The target is a bacterial RNA polymerase sigma subunit, or possibly one domain of it. Sigma subunits direct the polymerase to promoters.

Target sequence: MSDEPDPLEAVYDELRRLAARRMASESAGHSLSPTALVHEAWARLAAGSVVWNDRNHFLRLAAVCMRRILVDHARRRGAAKRGGGTPGETLDDVAQPERSEELLALDEALGDMALERPDHARLVELRFFGGLSSDEAAQALGVSASTADRMWRYARGWLQIRIAGDITGDAGN

Starting binder, a 74-residue minibinder: MSEKKQYIALGRFSYKYAKLLKKKEKNPDGDGGVSRKEVKDFLKEGKELLAKVDDPEVKKAVKKLIKKAEKFFA

Structure prediction before any mutation:
């Protein structure tokens, strides 16, 4: 105990900061709070038996977990809209339905991007889902800030074309 | 126990599991260098933690780690 500095508290506080940043870009009335996001991400990381090696490794895994949580949350909101009959979990989910459809479209397009450009997809995951700044994402990927900026511009353009080209980008309405 | 404390405790429990895994990876032959006492103590800590926490996601995660440890270090 005393020989083990408490890096887990510092890591937990970092995860809270990232979740707060990620959710600060959401519209008012989003049903998932930053606290709920961080706690669910932390629980999934711990349940996955994550071997904490360094901060950058942790941040990459946290971004993956936050992506899964946000996508799962969006899917539950879409299912509640279609089903209309699963009230228990849906009250938190109904604030921004069109935002859910956009998130699901992004997740699908990001999966396609990963097939061709996995590092670009990882950058988007870190920045959009993980709450990392441009510099933090560059650091987590091990690339220069200028390289990360170039990758980001390419990825945004690629995703905009893919998503705009899908007339029914929500697929599930 | 406060919500933050429950999540920190979960993180500490998960870290102990990871240390057991790392010990086994360093000793891939034989028992993996993880004693029956170490596994028993880990499982006991998990059960005690379940008794202290009331957050459903924390409970779910602790149960999952206990199950993994029982299966992997049997």
């Amino acid at each position: 105990m005393s020989d083990e500095p408490d890096p887990l508290e510092a890591v937990y506080d970092e995860l809270r900061r990232l979740a707060a940043r990620r959710m600060a870009s959401e519209s008012a009335g989003h049903s998932l709070s930053p606290t709920a996001l961080v706690h669910e991400a932390w629980a999934r990381l711990a349940a996955g038996s994550v071997v904490w090696n360094d901060r950058n490794h942790f941040l990459r895994l946290a971004a993956v977990c936050m992506r899964r949580i946000l996508v799962d949350h969006a899917r539950r909101r879409g299912a509640a809209k279609r089903g209309g009959g699963t009230p228990g979990e849906t009250l938190d989910d109904v604030a921004q339905p069109e935002r859910s459809e956009e998130l699901l479209a992004l997740d699908e397009a990001l999966g396609d991007m990963a097939l061709e450009r996995p590092d670009h997809a990882r950058l988007v995951e870190l920045r959009f889902f993980g709450g990392l700044s441009s510099d933090e994402a560059a650091q987590a990927l091990g690339v220069s800030a200028s390289t990360a900026d170039r990758m980001w511009r390419y990825a945004r353009g690629w995703l905009q074309i893919r998503i705009a080209g899908d007339i029914t980008g929500d697929a599930g309405n | 126990m406060s919500e933050k404390k429950q999540y920190i405790a979960l993180g500490r429990f998960s870290y102990k599991y990871a240390k057991l895994l790392k010990k086994k990876e360093k000793n891939p032959d034989g028992d993996g260098g993880v004693s029956r006492k170490e596994v028993k103590d880990f499982l006991k800590e998990g059960k005690e933690l379940l008794a202290k926490v009331d957050d459903p996601e924390v409970k779910k995660a602790v149960k999952k780690l206990i199950k993994k440890a029982e299966k992997f270090f049997a």

The site on the target includes two helical stretches, one carrying Leu8, Glu9, Tyr12 and Asp13, the other His39, Trp42, Ala43, Ala46 and Ala47. Loops contribute Asp6 and the run from Ser49 to Asn53. The binder approaches with its first and third helices.

All structures and effects described here come from computation, and none was measured in an experiment. Each round changes the binder and is compared with the parent sequence, meaning the best design up to that point.

Round 1. Binder Ala61, in helix 3, only grazes target Ala43 and Ala47. Which direction does predicted binding move with lysine in place of Ala61?

Result: Nowhere; it stays about flat, and the parent sequence is kept. The lysine rests against target Ala43, but binder Leu10 loses touch with Ala46 and binder Leu65 with Ala47. An unfavorable pairing of binder Glu57 with target Glu40 also disappears, so gains and losses may cancel.

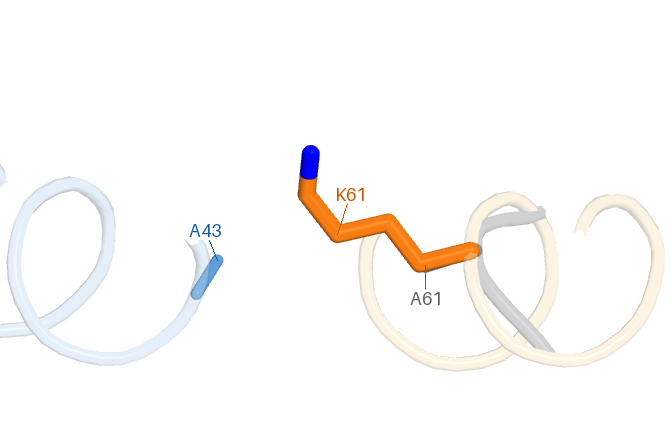
Lysine (orange, as for all new side chains) in place of Ala61 (gray, as for old ones) near target Ala43 (blue, as for all target residues), with the old binder laid onto the new pose. In every panel, a dashed line is a polar contact in that particular model; some don't hold up in repeat predictions, and the text doesn't count them.

Round 2. Binder Leu10, in helix 1, lies against target Ala43 and Ala46. Does proline in place of Leu10 reduce predicted binding?

Result: Yes, it reduces it, and the variant cannot be placed reliably on the target. Proline lacks the backbone NH that a helix needs, so it probably distorts helix 1 as well as removing a hydrophobic contact.

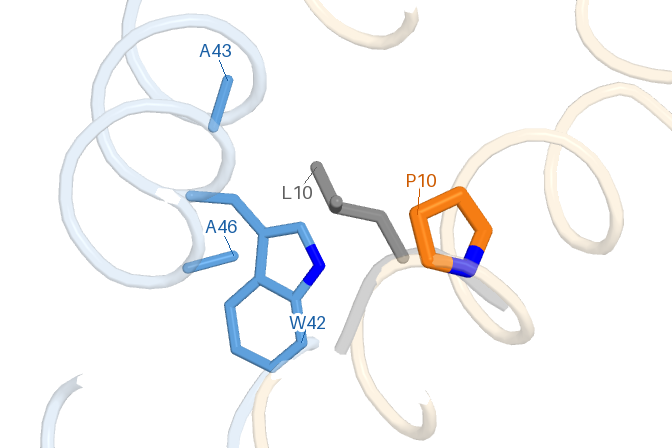
Proline in place of Leu10, laid onto the earlier design's pose, with target Trp42, Ala43 and Ala46.

Round 3. Binder Tyr7, in helix 1, sits among target Tyr12, His39 and Trp42, with a backbone hydrogen bond to Trp42. Is isoleucine in place of Tyr7 a gain or a loss for predicted binding?

Result: Seemingly a loss, with no trustworthy bound arrangement. A shorter, branched side chain probably cannot fill the space among these aromatic neighbors as tyrosine does.

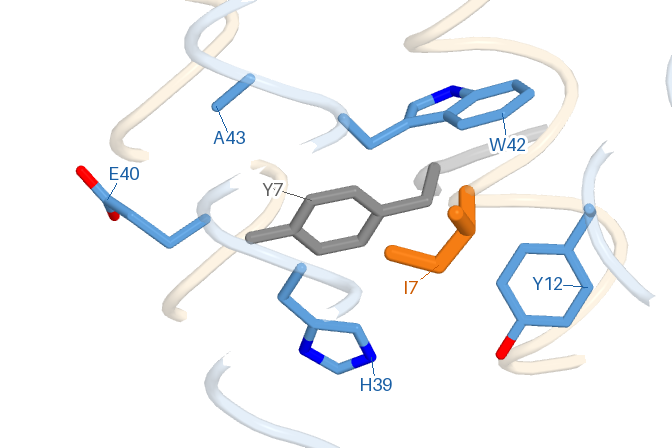
Isoleucine in place of Tyr7, with target Tyr12, His39, Glu40, Trp42 and Ala43.

Round 4. In helix 1, binder Arg12 forms a salt bridge with target Asp6 and touches Leu8, while binder Ser14 lies against target Ala46 and hydrogen-bonds to its backbone. Is it correct to say that asparagine in place of Arg12, with isoleucine in place of Ser14, outperforms the parent sequence in predicted binding?

Result: No, it underperforms, and its position on the target is uncertain. Asparagine cannot form the salt bridge and isoleucine has no hydroxyl to offer, but either change could be responsible.

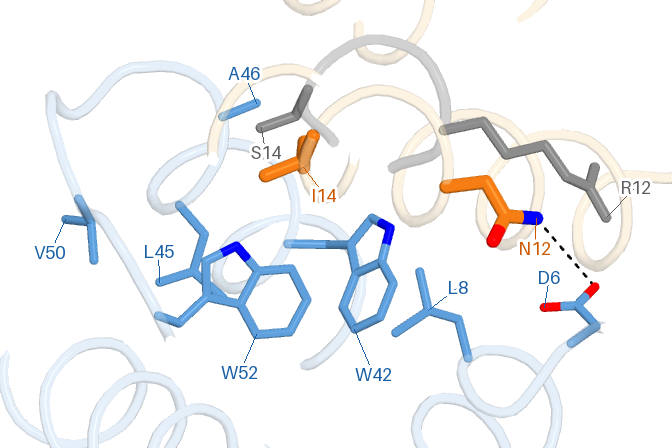
Asparagine in place of Arg12 and isoleucine in place of Ser14, with target residues including Asp6, Leu8 and Ala46.

Round 5. Binder Lys4, in helix 1, makes salt bridges with target Glu9 and Asp13 and leans on Tyr12. Which way does predicted binding move with leucine in place of Lys4?

Result: Downward, and no dependable complex emerges. Leucine offers hydrocarbon for the tyrosine ring but no charge for the acidic residues, which likely explains the drop.

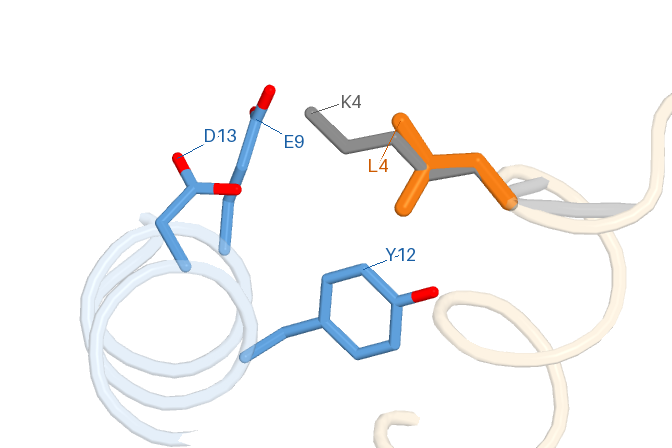
Leucine in place of Lys4, laid onto the earlier design's pose, with target Glu9, Tyr12 and Asp13.

Round 6. Binder Asp55 lies in a loop and has no lasting contact with the target. Does threonine in place of Asp55 reduce predicted binding?

Result: No, it increases it, and this variant becomes the parent sequence. Threonine makes no lasting contact either, so the interface does not explain the gain. An effect on the loop's shape or the binder's charge is possible.

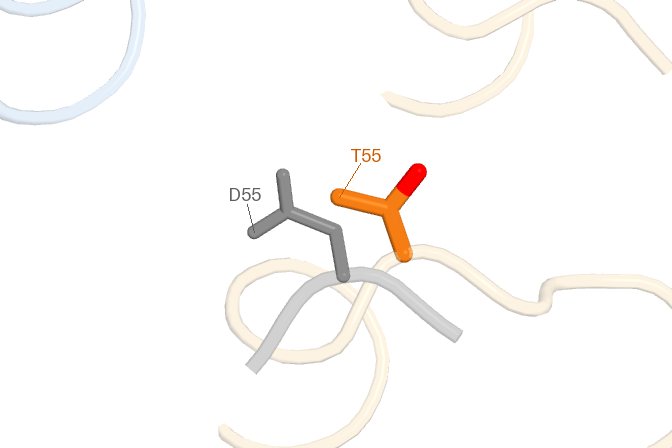
Threonine in place of Asp55, with no target residue close enough to be drawn.

Round 7. Binder Lys22, in helix 1, does not consistently touch the target. Would you call histidine in place of Lys22 a gain or a loss for predicted binding?

Result: Seemingly a loss, and the model no longer settles on a binding position. The contacts give no reason, though histidine is generally less favorable in a helix than lysine.

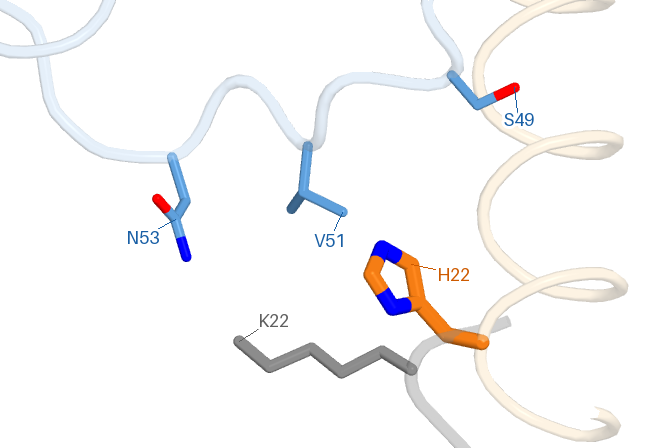
Histidine in place of Lys22, with target Ser49, Val51 and Asn53.

Round 8. Binder Ala9, in helix 1, has no regular partner on the target. Does the variant with lysine in place of Ala9 outperform the parent sequence in predicted binding?

Result: No, it underperforms. The lysine finds no partner either, while binder Tyr15 shifts from target Trp52 to Val51. The larger side chain may act indirectly by altering how helix 1 sits.

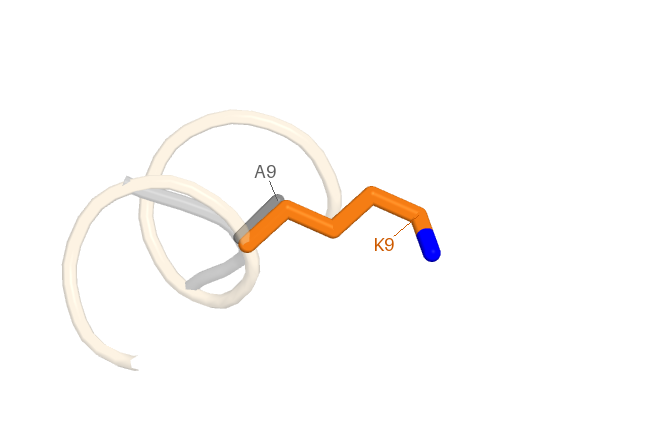
Lysine in place of Ala9, with no target residue near enough to be shown.

Round 9. Binder Tyr15, in helix 1, rests on target Trp52, and binder Lys64, in helix 3, just brushes target Ala47. Where does predicted binding go with glutamine in place of Tyr15 and glutamate in place of Lys64?

Result: Sharply upward, and both changes enter the parent sequence. Gln15 still touches target Trp52 and adds hydrogen bonds to the backbone of Val50 and Trp52, while Glu64 has no steady partner. Binder Ile8 gains contact with target Leu8, and binder Ala18 with Ser49 and Val50, although binder Ser14 loses its hydrogen bond to Ala46.

Glutamine's amide can both donate and accept hydrogen bonds, which suits the exposed backbone of a loop. That is a plausible source of the gain, but neither change is tested alone.

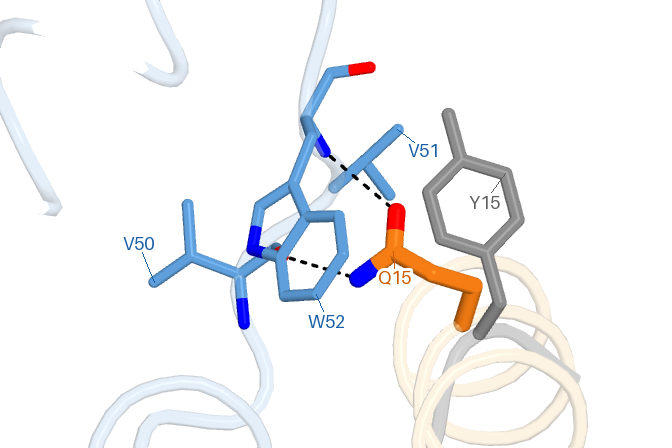
Glutamine in place of Tyr15, with target Val50, Val51 and Trp52.

Round 10. Binder Tyr7 now lies against target His39 and Trp42, still with its backbone hydrogen bond to Trp42. Does phenylalanine in place of Tyr7 reduce predicted binding?

Result: Yes, it reduces it. The ring keeps those contacts and also reaches target Tyr12. Binder Arg12 regains target Leu8 and binder Ser14 its bond to Ala46, but Gln15 loses hold of Trp52 and Ala18 of Val50. Removing the hydroxyl may shift the helix at the expense of the loop contacts. With round 3, this suggests that both ring and hydroxyl matter.

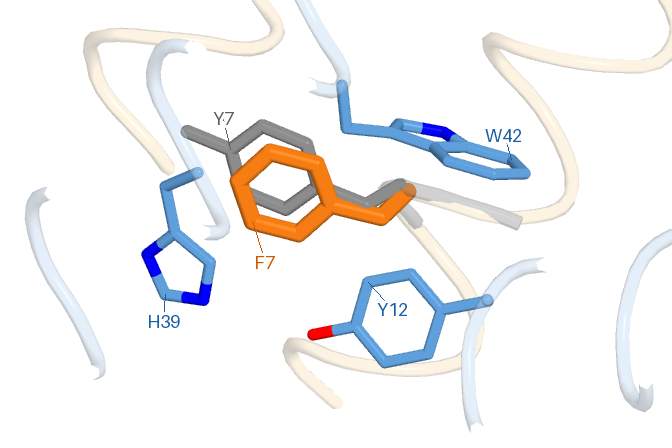
Phenylalanine in place of Tyr7, with target Tyr12, His39 and Trp42.

Round 11. Binder Ala18, in helix 1, nestles against target Ser49, Val50 and Val51, and binder Leu65, in helix 3, skims target Ala46. Is leucine in place of Ala18, together with valine in place of Leu65, a predicted gain or loss for binding?

Result: Seemingly a large loss, leaving no credible bound structure. Leucine may crowd the target loop, and valine may weaken helix 3, but the two effects cannot be separated here.

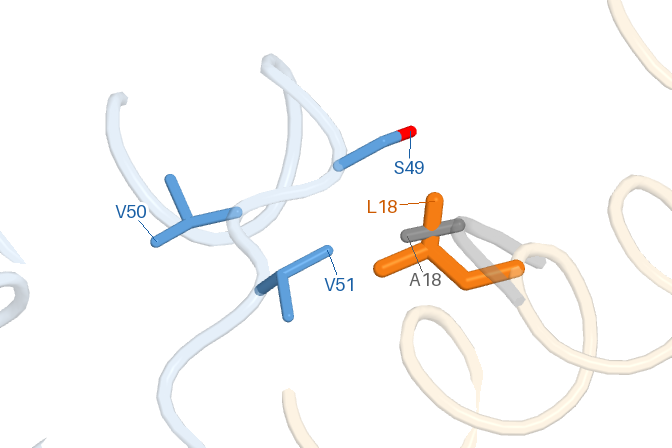
Leucine in place of Ala18, with target Ser49, Val50 and Val51.

Round 12. Binder Phe72, near the end of helix 3, makes no sustained contact with the target. Is it fair to say that asparagine in place of Phe72 outperforms the parent sequence in predicted binding?

Result: Yes, it does, and the change is carried forward. Asparagine also stays clear of the target, so the contacts leave this improvement unexplained.

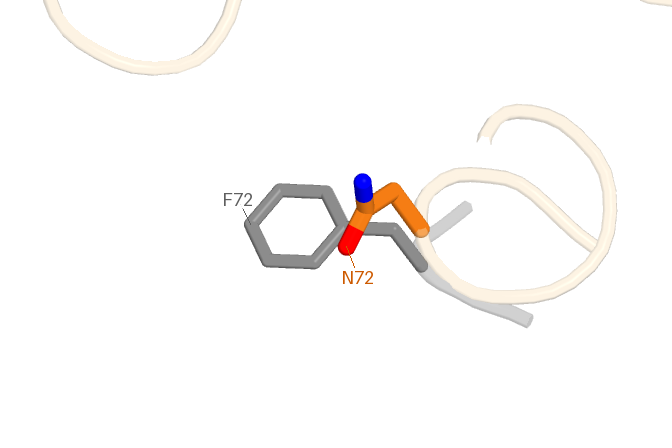
Asparagine in place of Phe72, with no target residue within drawing distance.

Round 13. Binder Gly11, in helix 1, makes only faint contact with target Leu8, Trp42 and Trp52. Which direction does predicted binding move with phenylalanine in place of Gly11?

Result: Steeply downward. The ring touches target Leu8, Trp42, Leu45, Ala46 and Trp52, yet binder Gln15 no longer rests on Trp52. The added bulk probably keeps the helix from seating closely, so touching more residues need not mean a better fit.

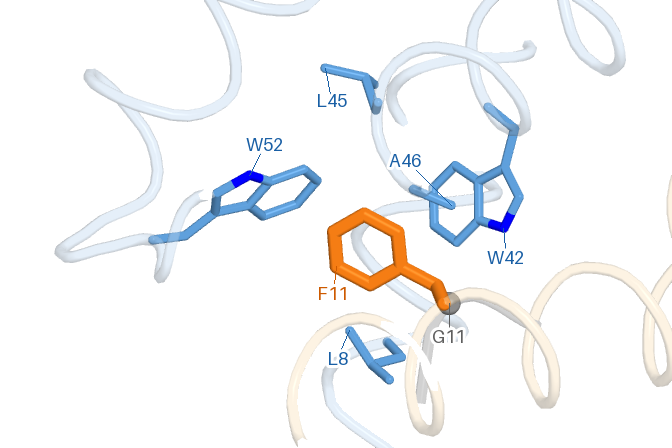
Phenylalanine in place of Gly11, with target Leu8, Trp42, Leu45, Ala46 and Trp52.

Round 14. Binder Lys4 pairs with target Glu9 and Asp13 and touches Tyr12, while binder Ile8, a helical turn along, lies against target Leu8, Glu9 and Tyr12. Do leucine in place of Lys4 and methionine in place of Ile8 reduce predicted binding?

Result: Yes, greatly. Met8 keeps the isoleucine's partners, but Leu4 retains only Tyr12, and the salt bridges are gone. Other contacts rearrange, with binder Gln15 losing its hydrogen bond to target Trp52. Since leucine alone does harm in round 5, the missing charge likely contributes; methionine's share is unknown.

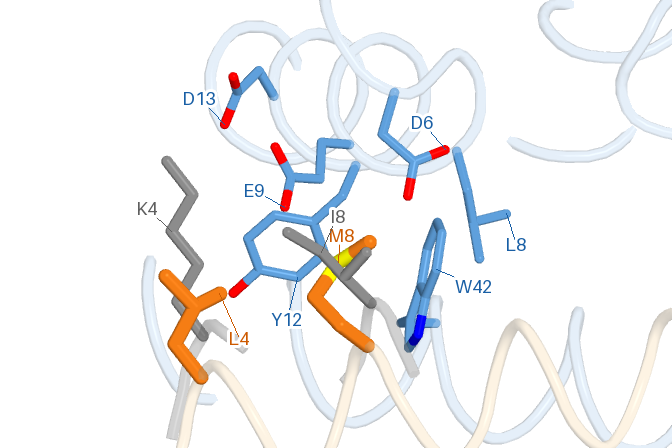
Leucine in place of Lys4 and methionine in place of Ile8, with target residues including Leu8, Glu9, Tyr12 and Asp13.

Round 15. Binder Ala18 sits against the target loop at Ser49, Val50 and Val51. Would tyrosine in place of Ala18 count as a gain or a loss for predicted binding?

Result: Seemingly a heavy loss. Tyrosine touches target Ala47, Gly48 and Ser49 and hydrogen-bonds to the backbone of Ala47, and binder Ser14 recovers its bond to Ala46. However, binder Gln15 loses its bonds to Val50 and Trp52, and binder Tyr17 leaves Ser49. A large residue here probably displaces the loop from the helix, which also fits round 11.

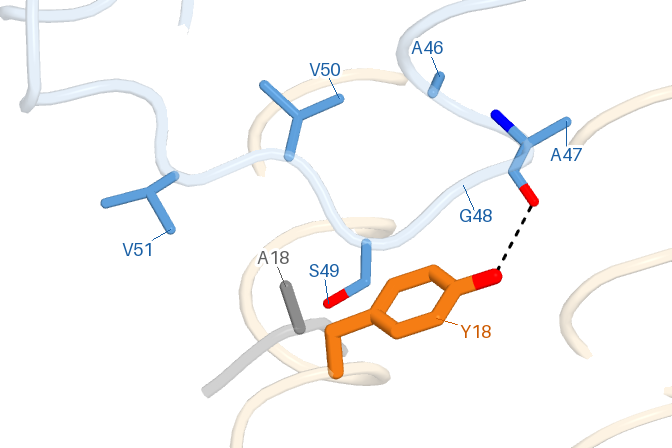
Tyrosine in place of Ala18, with the target stretch from Ala46 to Val51.

Round 16. Binder Leu10 lies on target Ala46, and binder Lys68, in helix 3, hydrogen-bonds to target Ser49 and the backbone of Ala47. Does isoleucine in place of Leu10, with glutamate in place of Lys68, outperform the parent sequence in predicted binding?

Result: No, it falls far short, and its docking becomes unreliable. Glutamate cannot replace lysine as a hydrogen-bond donor, and isoleucine's branch near the backbone may fit poorly. Either or both could be the cause.

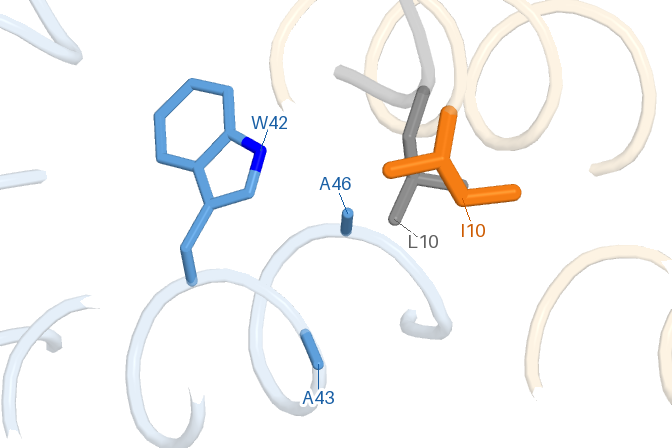
Isoleucine in place of Leu10, with target Trp42, Ala43 and Ala46.

Round 17. Binder Gly11 faces target Leu8, Trp42 and Trp52, hardly touching them. Which way does predicted binding move with alanine in place of Gly11?

Result: Far downward. The new methyl group meets target Trp42. Alanine usually favors a helix more than glycine does, so this result and round 13 suggest that the fit leaves no room for a side chain.

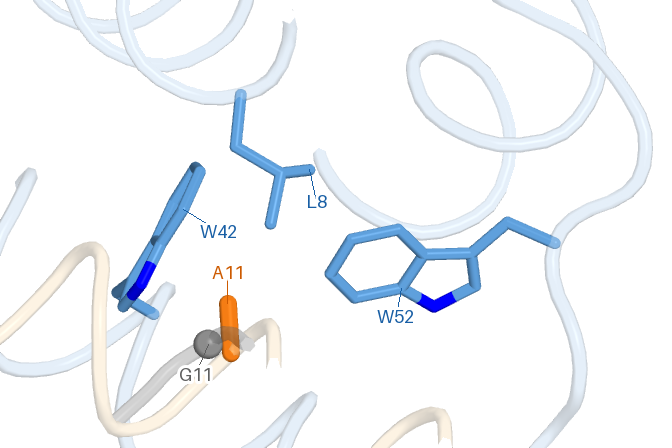
Alanine in place of Gly11, with target Leu8, Trp42 and Trp52.

The best design is the one from round 12. It carries threonine in place of Asp55, glutamine in place of Tyr15, glutamate in place of Lys64 and asparagine in place of Phe72. Its predicted binding is far better than that of the start, and its interface is modelled with confidence.

Final sequence: MSEKKQYIALGRFSQKYAKLLKKKEKNPDGDGGVSRKEVKDFLKEGKELLAKVDTPEVKKAVKELIKKAEKNFA

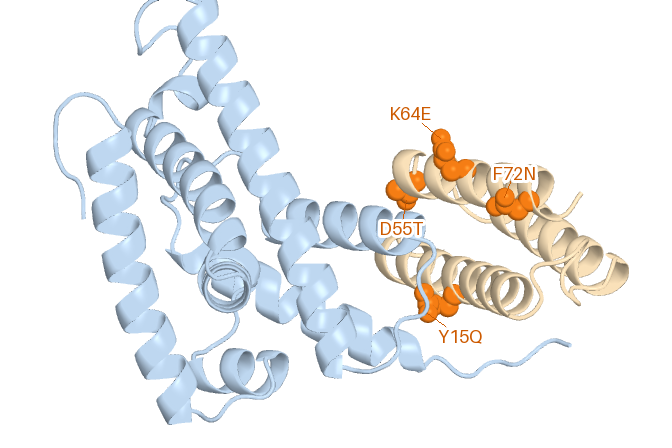
The whole final complex, with the target pale blue, the binder pale orange and the side chains that differ from the start as orange spheres.

What does this target want from a binder? The predictions favor a closely seated first helix. At one end, they favor a positive charge at binder position 4 for target Glu9 and Asp13, and tyrosine at position 7 among target Tyr12, His39 and Trp42. Hydrophobic Ile8 and Leu10 lie nearby, against target Leu8 and Ala46 respectively.

Farther along, the predictions favor glycine at binder position 11, facing the target's tryptophans, and alanine at 18, against its loop. Between them, the best design has glutamine at 15 bonding to the backbone of target Val50 and Trp52. From helix 3, Lys68 supplies hydrogen bonds to target Ala47 and Ser49. The evidence for positions 8, 15 and 68 comes only from paired changes.

The predictions disfavor bulk at binder positions 11 and 18, loss of the charge at 4, replacement of Tyr7 even by phenylalanine, and proline at 10. New contacts appear to be a poor trade when they cost the hold on the target loop. Positions outside the interface also matter: Thr55 and Asn72 improve predicted binding, while Lys9 and His22 weaken it, for reasons the contacts do not settle.